# Designing a minibinder against a microsporidian GPN-loop GTPase

The target is a GPN-loop GTPase from Microsporidia, or possibly one domain of it. The binding site is a mostly helical surface with loops at its edges, and a 63-residue minibinder lies against it using two helices.

Target sequence: MMSKDTQQNIKNDPKNVQQNTQQRIVEDKLSNLKIKEKTIFLVVGMAGAGKTTFCQRLYSWISQDNCKIDSKTGLNSSIYSINLDPAVLNCKMPLNLDIRDYVDYNGVMEKYNIGPNGAITTSLNLFLLNIEERVQLGDSEYVIIDTPGQIETFTWSSPGYIIRDFFKSAGKVVMVYLVDSYASADASVFMSNMMYAISLMCRYEIPVLCTFNKIDIEKSNLIEEWIRDYEVFRSSLDENKLHTPLLGSMALHFEEFYNSIDTVSISSSVGSGKEAFFKKVKEVLEKY

Starting binder: SHPMTYKERRRRLMPLLAELIGMVTEAIENGPGMSGEKRRFLENMLANLIFLLDMLEDAEARS

Predicted complex (target, then binder):
């Protein structure tokens, strides 16, 4: 572990001071014009949506355009990456902060005699008690937050509000609601996911980008048509796929909310959809 | 323009969810001879709608 004095000496190297001073002047002007912009991705999704792979892809996408390698860590200092899933086995993106370093998930289940979902919520609450001391975003321009795989334990409990409040104070937060594109190619499932996404937006009062992830790139998918054209989606319901006129009636009520949620289609595995994704992020953050 | 605030959107969405809950409930109670698969689908949809309305009611109570 580098000492405080070693870090000071690196910052005070005369050669670096002259060049870094000019760059900091430009960066300070740009920062003042942008007015305190960190872009913060709160990534949520149900099991099977590909959230871990998506976070890795998002990290790579941002790094392609924003590479400031910290010589001490070897990490990209433009990104601060966080794992908040205490039960996750493997994280694919490089991490600045990992809840697993602070809370023993299995120990929580034993100490409080609780099941897996309760232990996730308890682990989050224990971690969040010291969130201000533990989360030091520094000069990063982007934050990526990977959340527990059990979305209900995150979105139903007080941890969600605490995380929202803390990160809203640090920058502009967008919730990436990640959805398996193949599983959503059923019109009723698509409608349910959209209702869930708009409900999260209304609960947390932050922008939500419903992100359809093509986990299996070789399968054909109607999602892009439904995203582009509500009437194609509505016609899919009218084809009596579930043998009820009920879905047609629900679609009439749903249209207002279809138009109120932002959507995008991407593939984390092959990396398609980068430009569309960031275009939508910009649009969503400018609305709010 | 007069874009809706998040709170205004929530307050419009809550009665819509309540109406959808009523529609699905009636379909379950009054459906002619529906298959077990259709019944499970409607019951899952109802549970999801109730969950979403509860989630928004909690948010409204906090505001």

Nothing here is measured in a lab: the structures and the effects on binding are all computed predictions. Every change is made in the binder, and each mutant is compared with the baseline, the best design up to that point.

1. What do R12Y, E19L and F41A do together? On the binder's first helix, R12 forms a salt bridge with target E256, and E19 hydrogen-bonds to target H253. On the second, F41 rests against target S188. Prediction: the mutant is about level with the baseline and is not kept. Y12 hydrogen-bonds to target E256 and touches F257, L19 still leans on target H253, and A41 meets target L242. The original contacts seem replaceable, though gains and losses could be cancelling.

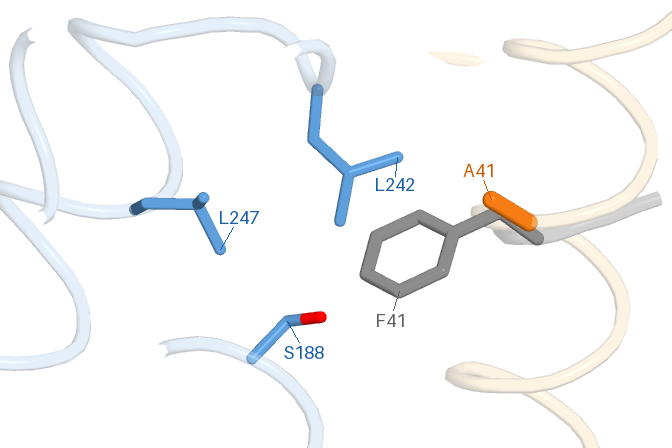
F41A near target S188, L242 and L247, with the old side chain in gray, the new in orange and target residues in blue. Dashes in these pictures mark polar contacts in a single prediction; the text follows the consensus of the predictions, so the two can differ.

2. How does the binder respond to L17G, E19Q and D58E? In the first helix, L17 grazes target S199 and E19 bonds to target H253; in the second, D58 pairs with target R203. Prediction: this one comes out far behind, with no reliable bound structure. Glycine can destabilize a helix, which makes L17G a suspect, but the three changes cannot be separated.

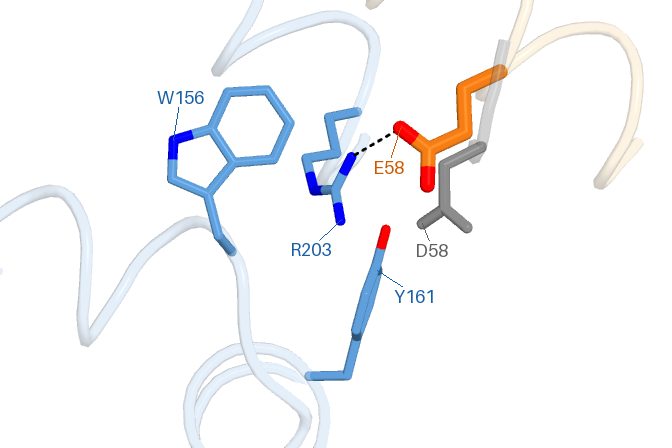
D58E with target W156, Y161 and R203.

3. What happens with the charge reversal R12E? The arginine makes a salt bridge to target E256. Prediction: the mutant roughly ties, and R12 stays. E12 sits near the like-charged target E256 and lies against F257. With both tyrosine and glutamate tolerated, the salt bridge probably contributes little.

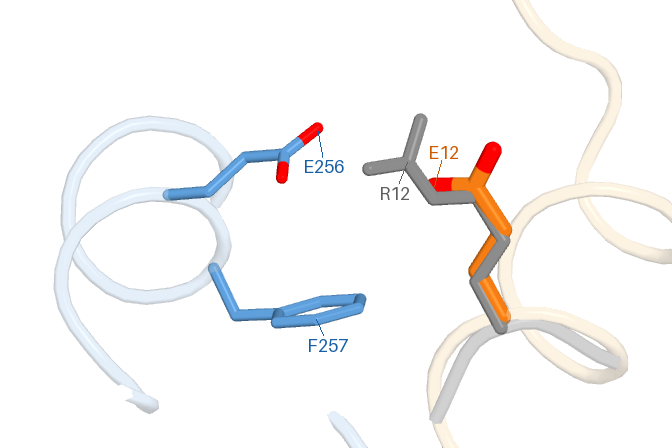
R12E with target E256 and F257.

4. What about F51L, A59R and R62A in the second helix? F51 nestles against target E152, W156 and Y196, and A59 against target R203. R62 touches target Y161, close to the positive R203. Prediction: the combination falls far behind, and its position on the target is uncertain. Losing an aromatic ring or putting arginine beside target R203 could each be costly, but no contacts are available to decide.

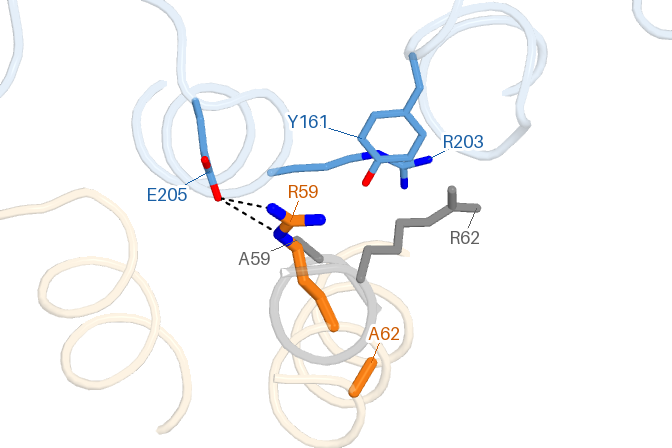
A59R and R62A with target Y161, R203 and E205.

5. How does L16D fare? This first-helix leucine lies against target H253 and F257. Prediction: it comes out behind the baseline. D16 still reaches target F257 but loses H253. A short, charged side chain is likely a poor partner for these rings, and shielding it from water costs energy.

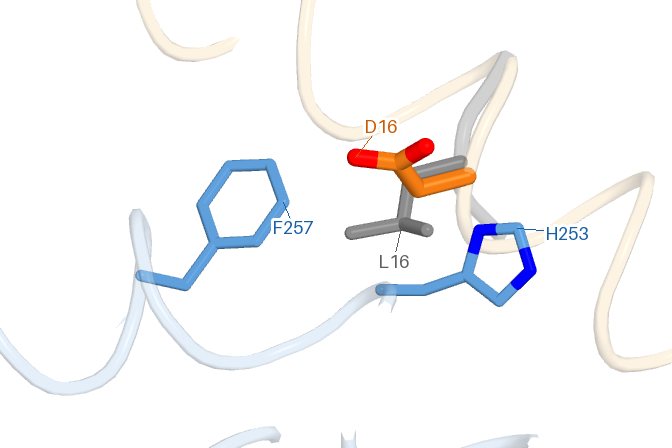
L16D with target H253 and F257.

6. What does Y6W do near the start of the first helix? The tyrosine contacts target M201, E205, I206 and Y288. Prediction: tryptophan finishes behind. W6 retains those neighbors and adds target P207, while binder L16 picks up target F254. The contacts do not explain the setback; touching more of the target is no guarantee of a better design.

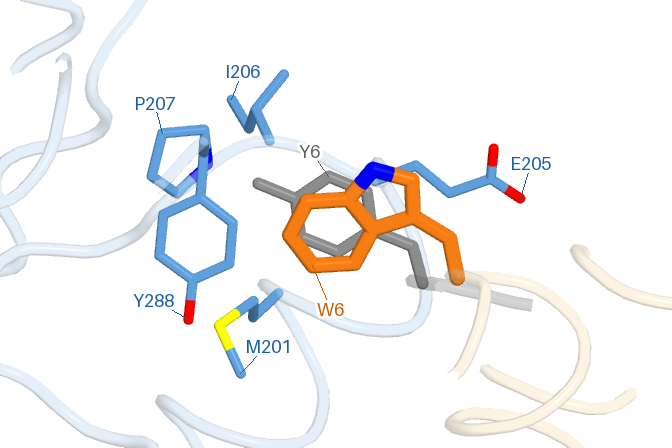
Y6W with target M201, E205, I206, P207 and Y288.

7. What is the effect of L20F? Midway along the first helix, L20 sits against target M250 and H253. Prediction: the mutant comes out ahead and becomes the baseline. F20 holds both contacts and extends to target M195, while binder L42 now meets target H243. The ring plausibly fills greasy space between the methionines that leucine leaves open.

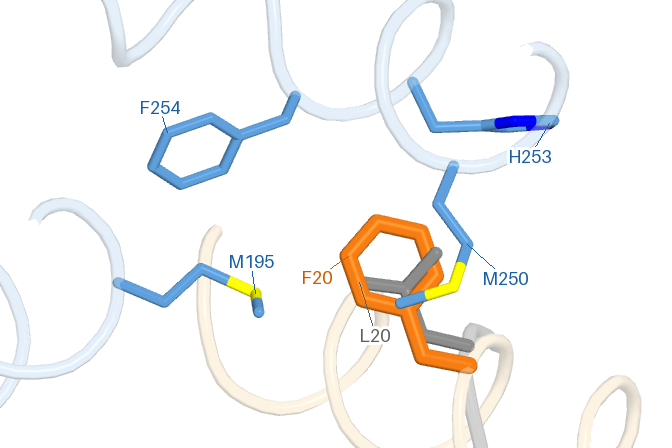
L20F with target M195, M250, H253 and F254.

8. Where does K7Y leave the design? K7, early in the first helix, lies along target E205. Prediction: behind the new baseline. Y7 finds no lasting partner on the target, although binder R9 gains a hydrogen bond to target Y288. A flexible, positive side chain probably suits the acidic neighbor better than a neutral ring does.

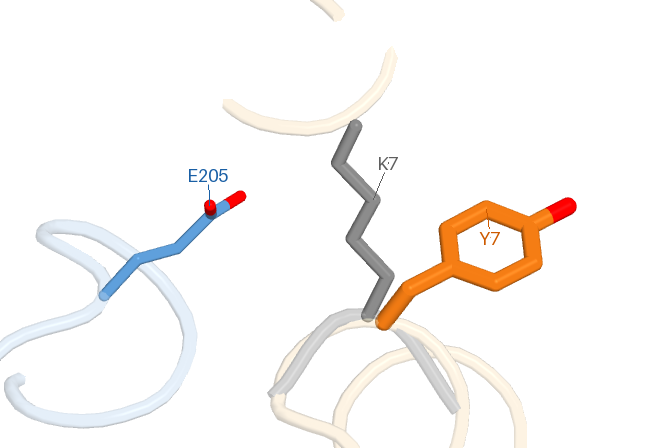
K7Y with target E205.

9. How does L42N compare? This second-helix leucine touches target H243. Prediction: there is little to choose between them, so L42 remains. N42 only brushes target L246. Binder V24 and L49 gain contacts with target L246 and M250, respectively, while binder F41 loses target L242. Position 42 looks peripheral, or these shifts offset its loss.

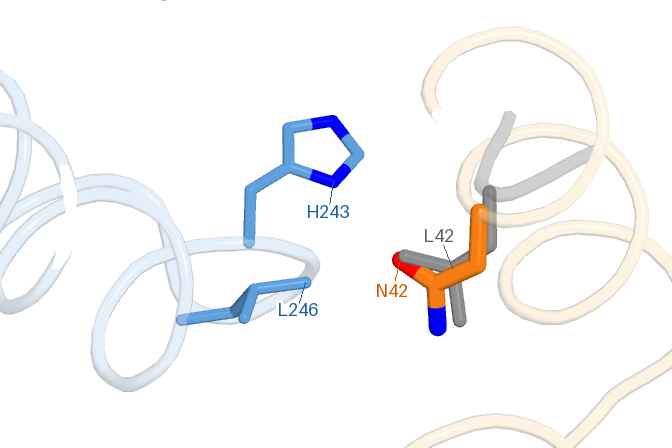
L42N with target H243 and L246.

10. What follows from K7E? The lysine being replaced is again the one beside target E205. Prediction: glutamate trails the baseline. Like tyrosine, it makes no stable contact with the target. Repulsion may contribute, but since the neutral replacement also falls behind, the shared cause is more likely the loss of lysine's fit with target E205.

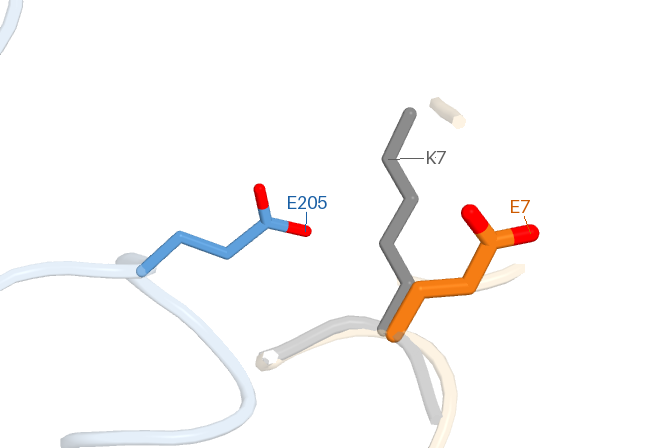
K7E with target E205.

11. How does R62L play out at the end of the second helix? R62 rests on target Y161, with its charge near target R203. Prediction: the mutant lands behind. L62 keeps target Y161 and removes the like-charge pairing. Elsewhere, some contacts form, while binder M23 loses target S249 and binder L42 loses target H243. No clear cause emerges, but removing an apparent repulsion does not help here.

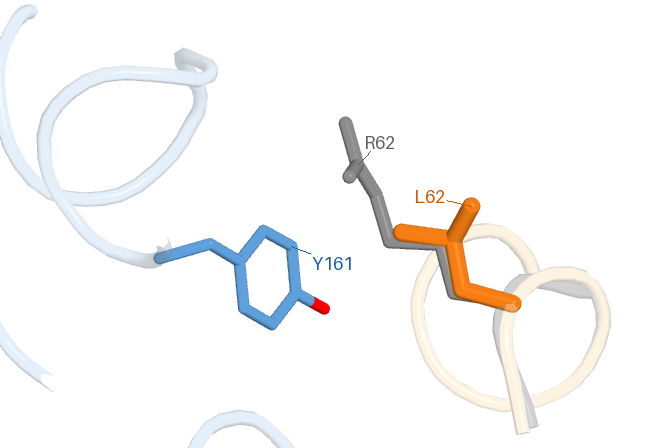
R62L with target Y161.

12. What does E19K bring to the first helix? In the current baseline, E19 only skims target H253. Prediction: lysine pulls ahead and is carried forward alongside F20. K19 both hydrogen-bonds to target H253 and lies against it. Its longer reach may restore a contact that glutamate makes in the starting design. The leucine and glutamine variants come bundled with other changes, so they cannot tell us whether charge matters.

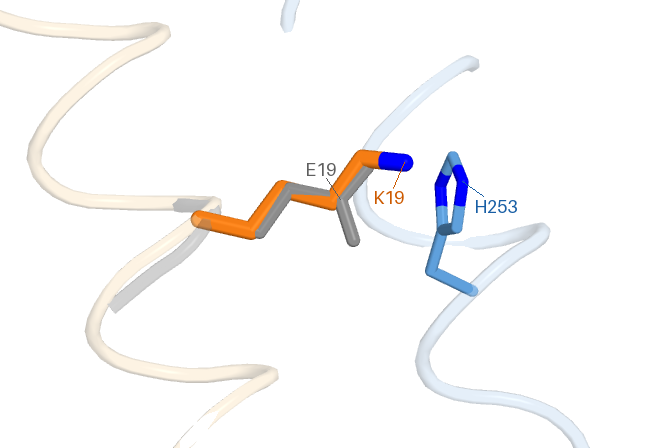
E19K with target H253.

13. What comes of combining P3R, L17F and N48F? P3, in the opening loop, and N48, in the second helix, have no consistent target contacts, and L17 just grazes target S199. Prediction: the trio comes out ahead, and all three join the baseline. F17 reaches target M195, F48 settles against target S192, M195 and Y196, and R3 sits near the like-charged target K287. Binder K7 also gains a salt bridge to target E205. Fuller hydrophobic packing around target M195 is a plausible reason, though no single change can take the credit.

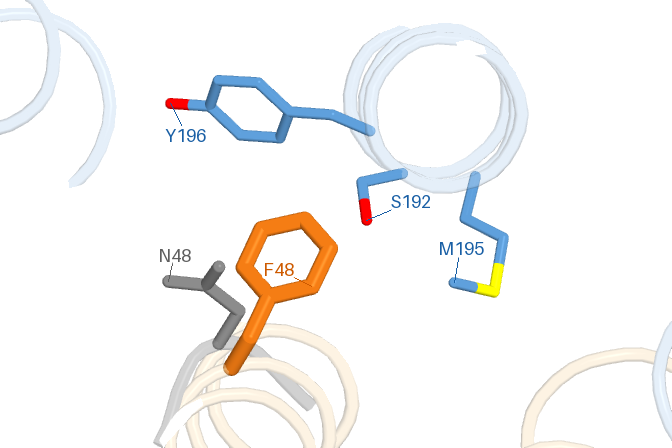
N48F with target S192, M195 and Y196.

14. What difference does D54S make? This second-helix aspartate touches target W156. Prediction: essentially none, and D54 is retained. S54 touches the same tryptophan, suggesting that this contact does not need a negative charge.

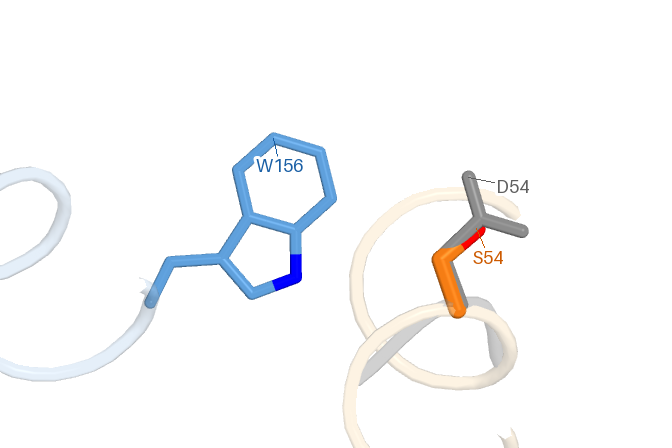
D54S with target W156.

The best design is mutant 13, which carries P3R, L17F, E19K, L20F and N48F. It comes out far ahead of the start in the prediction, with a confidently modelled interface.

Final binder: SHRMTYKERRRRLMPLFAKFIGMVTEAIENGPGMSGEKRRFLENMLAFLIFLLDMLEDAEARS

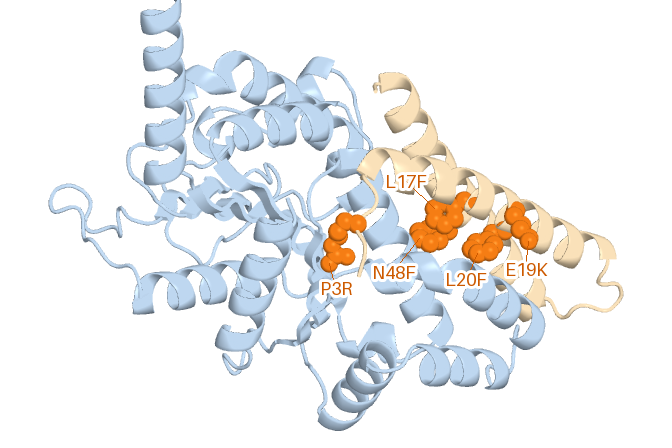
The final complex, with the target in pale blue, the binder in pale orange and side chains that differ from the start as orange spheres.

So what does this target want? The predictions favor a hydrophobic center built around target M195, Y196 and M250. Phenylalanine at binder position 20 has the most direct support, while F17 and F48 are supported only as part of a group. Binder L16 suits the rings of target H253 and F257. Binder L13, F51, L52, M55 and L56 extend the nonpolar surface, though none is tested alone.

Around that center, the predictions favor binder K19 beside target H253, K7 beside target E205, Y6 against target M201 and its neighboring loop, and R62 at target Y161. Binder R10 and D58 form salt bridges with target E205 and R203, respectively, but their individual value is untested. Binder positions 12, 42 and 54 appear more forgiving.

The changes to avoid, as modelled, are aspartate at 16, tryptophan at 6, tyrosine or glutamate at 7, and leucine at 62. The largest predicted losses come from two combinations: L17G with E19Q and D58E, and F51L with A59R and R62A.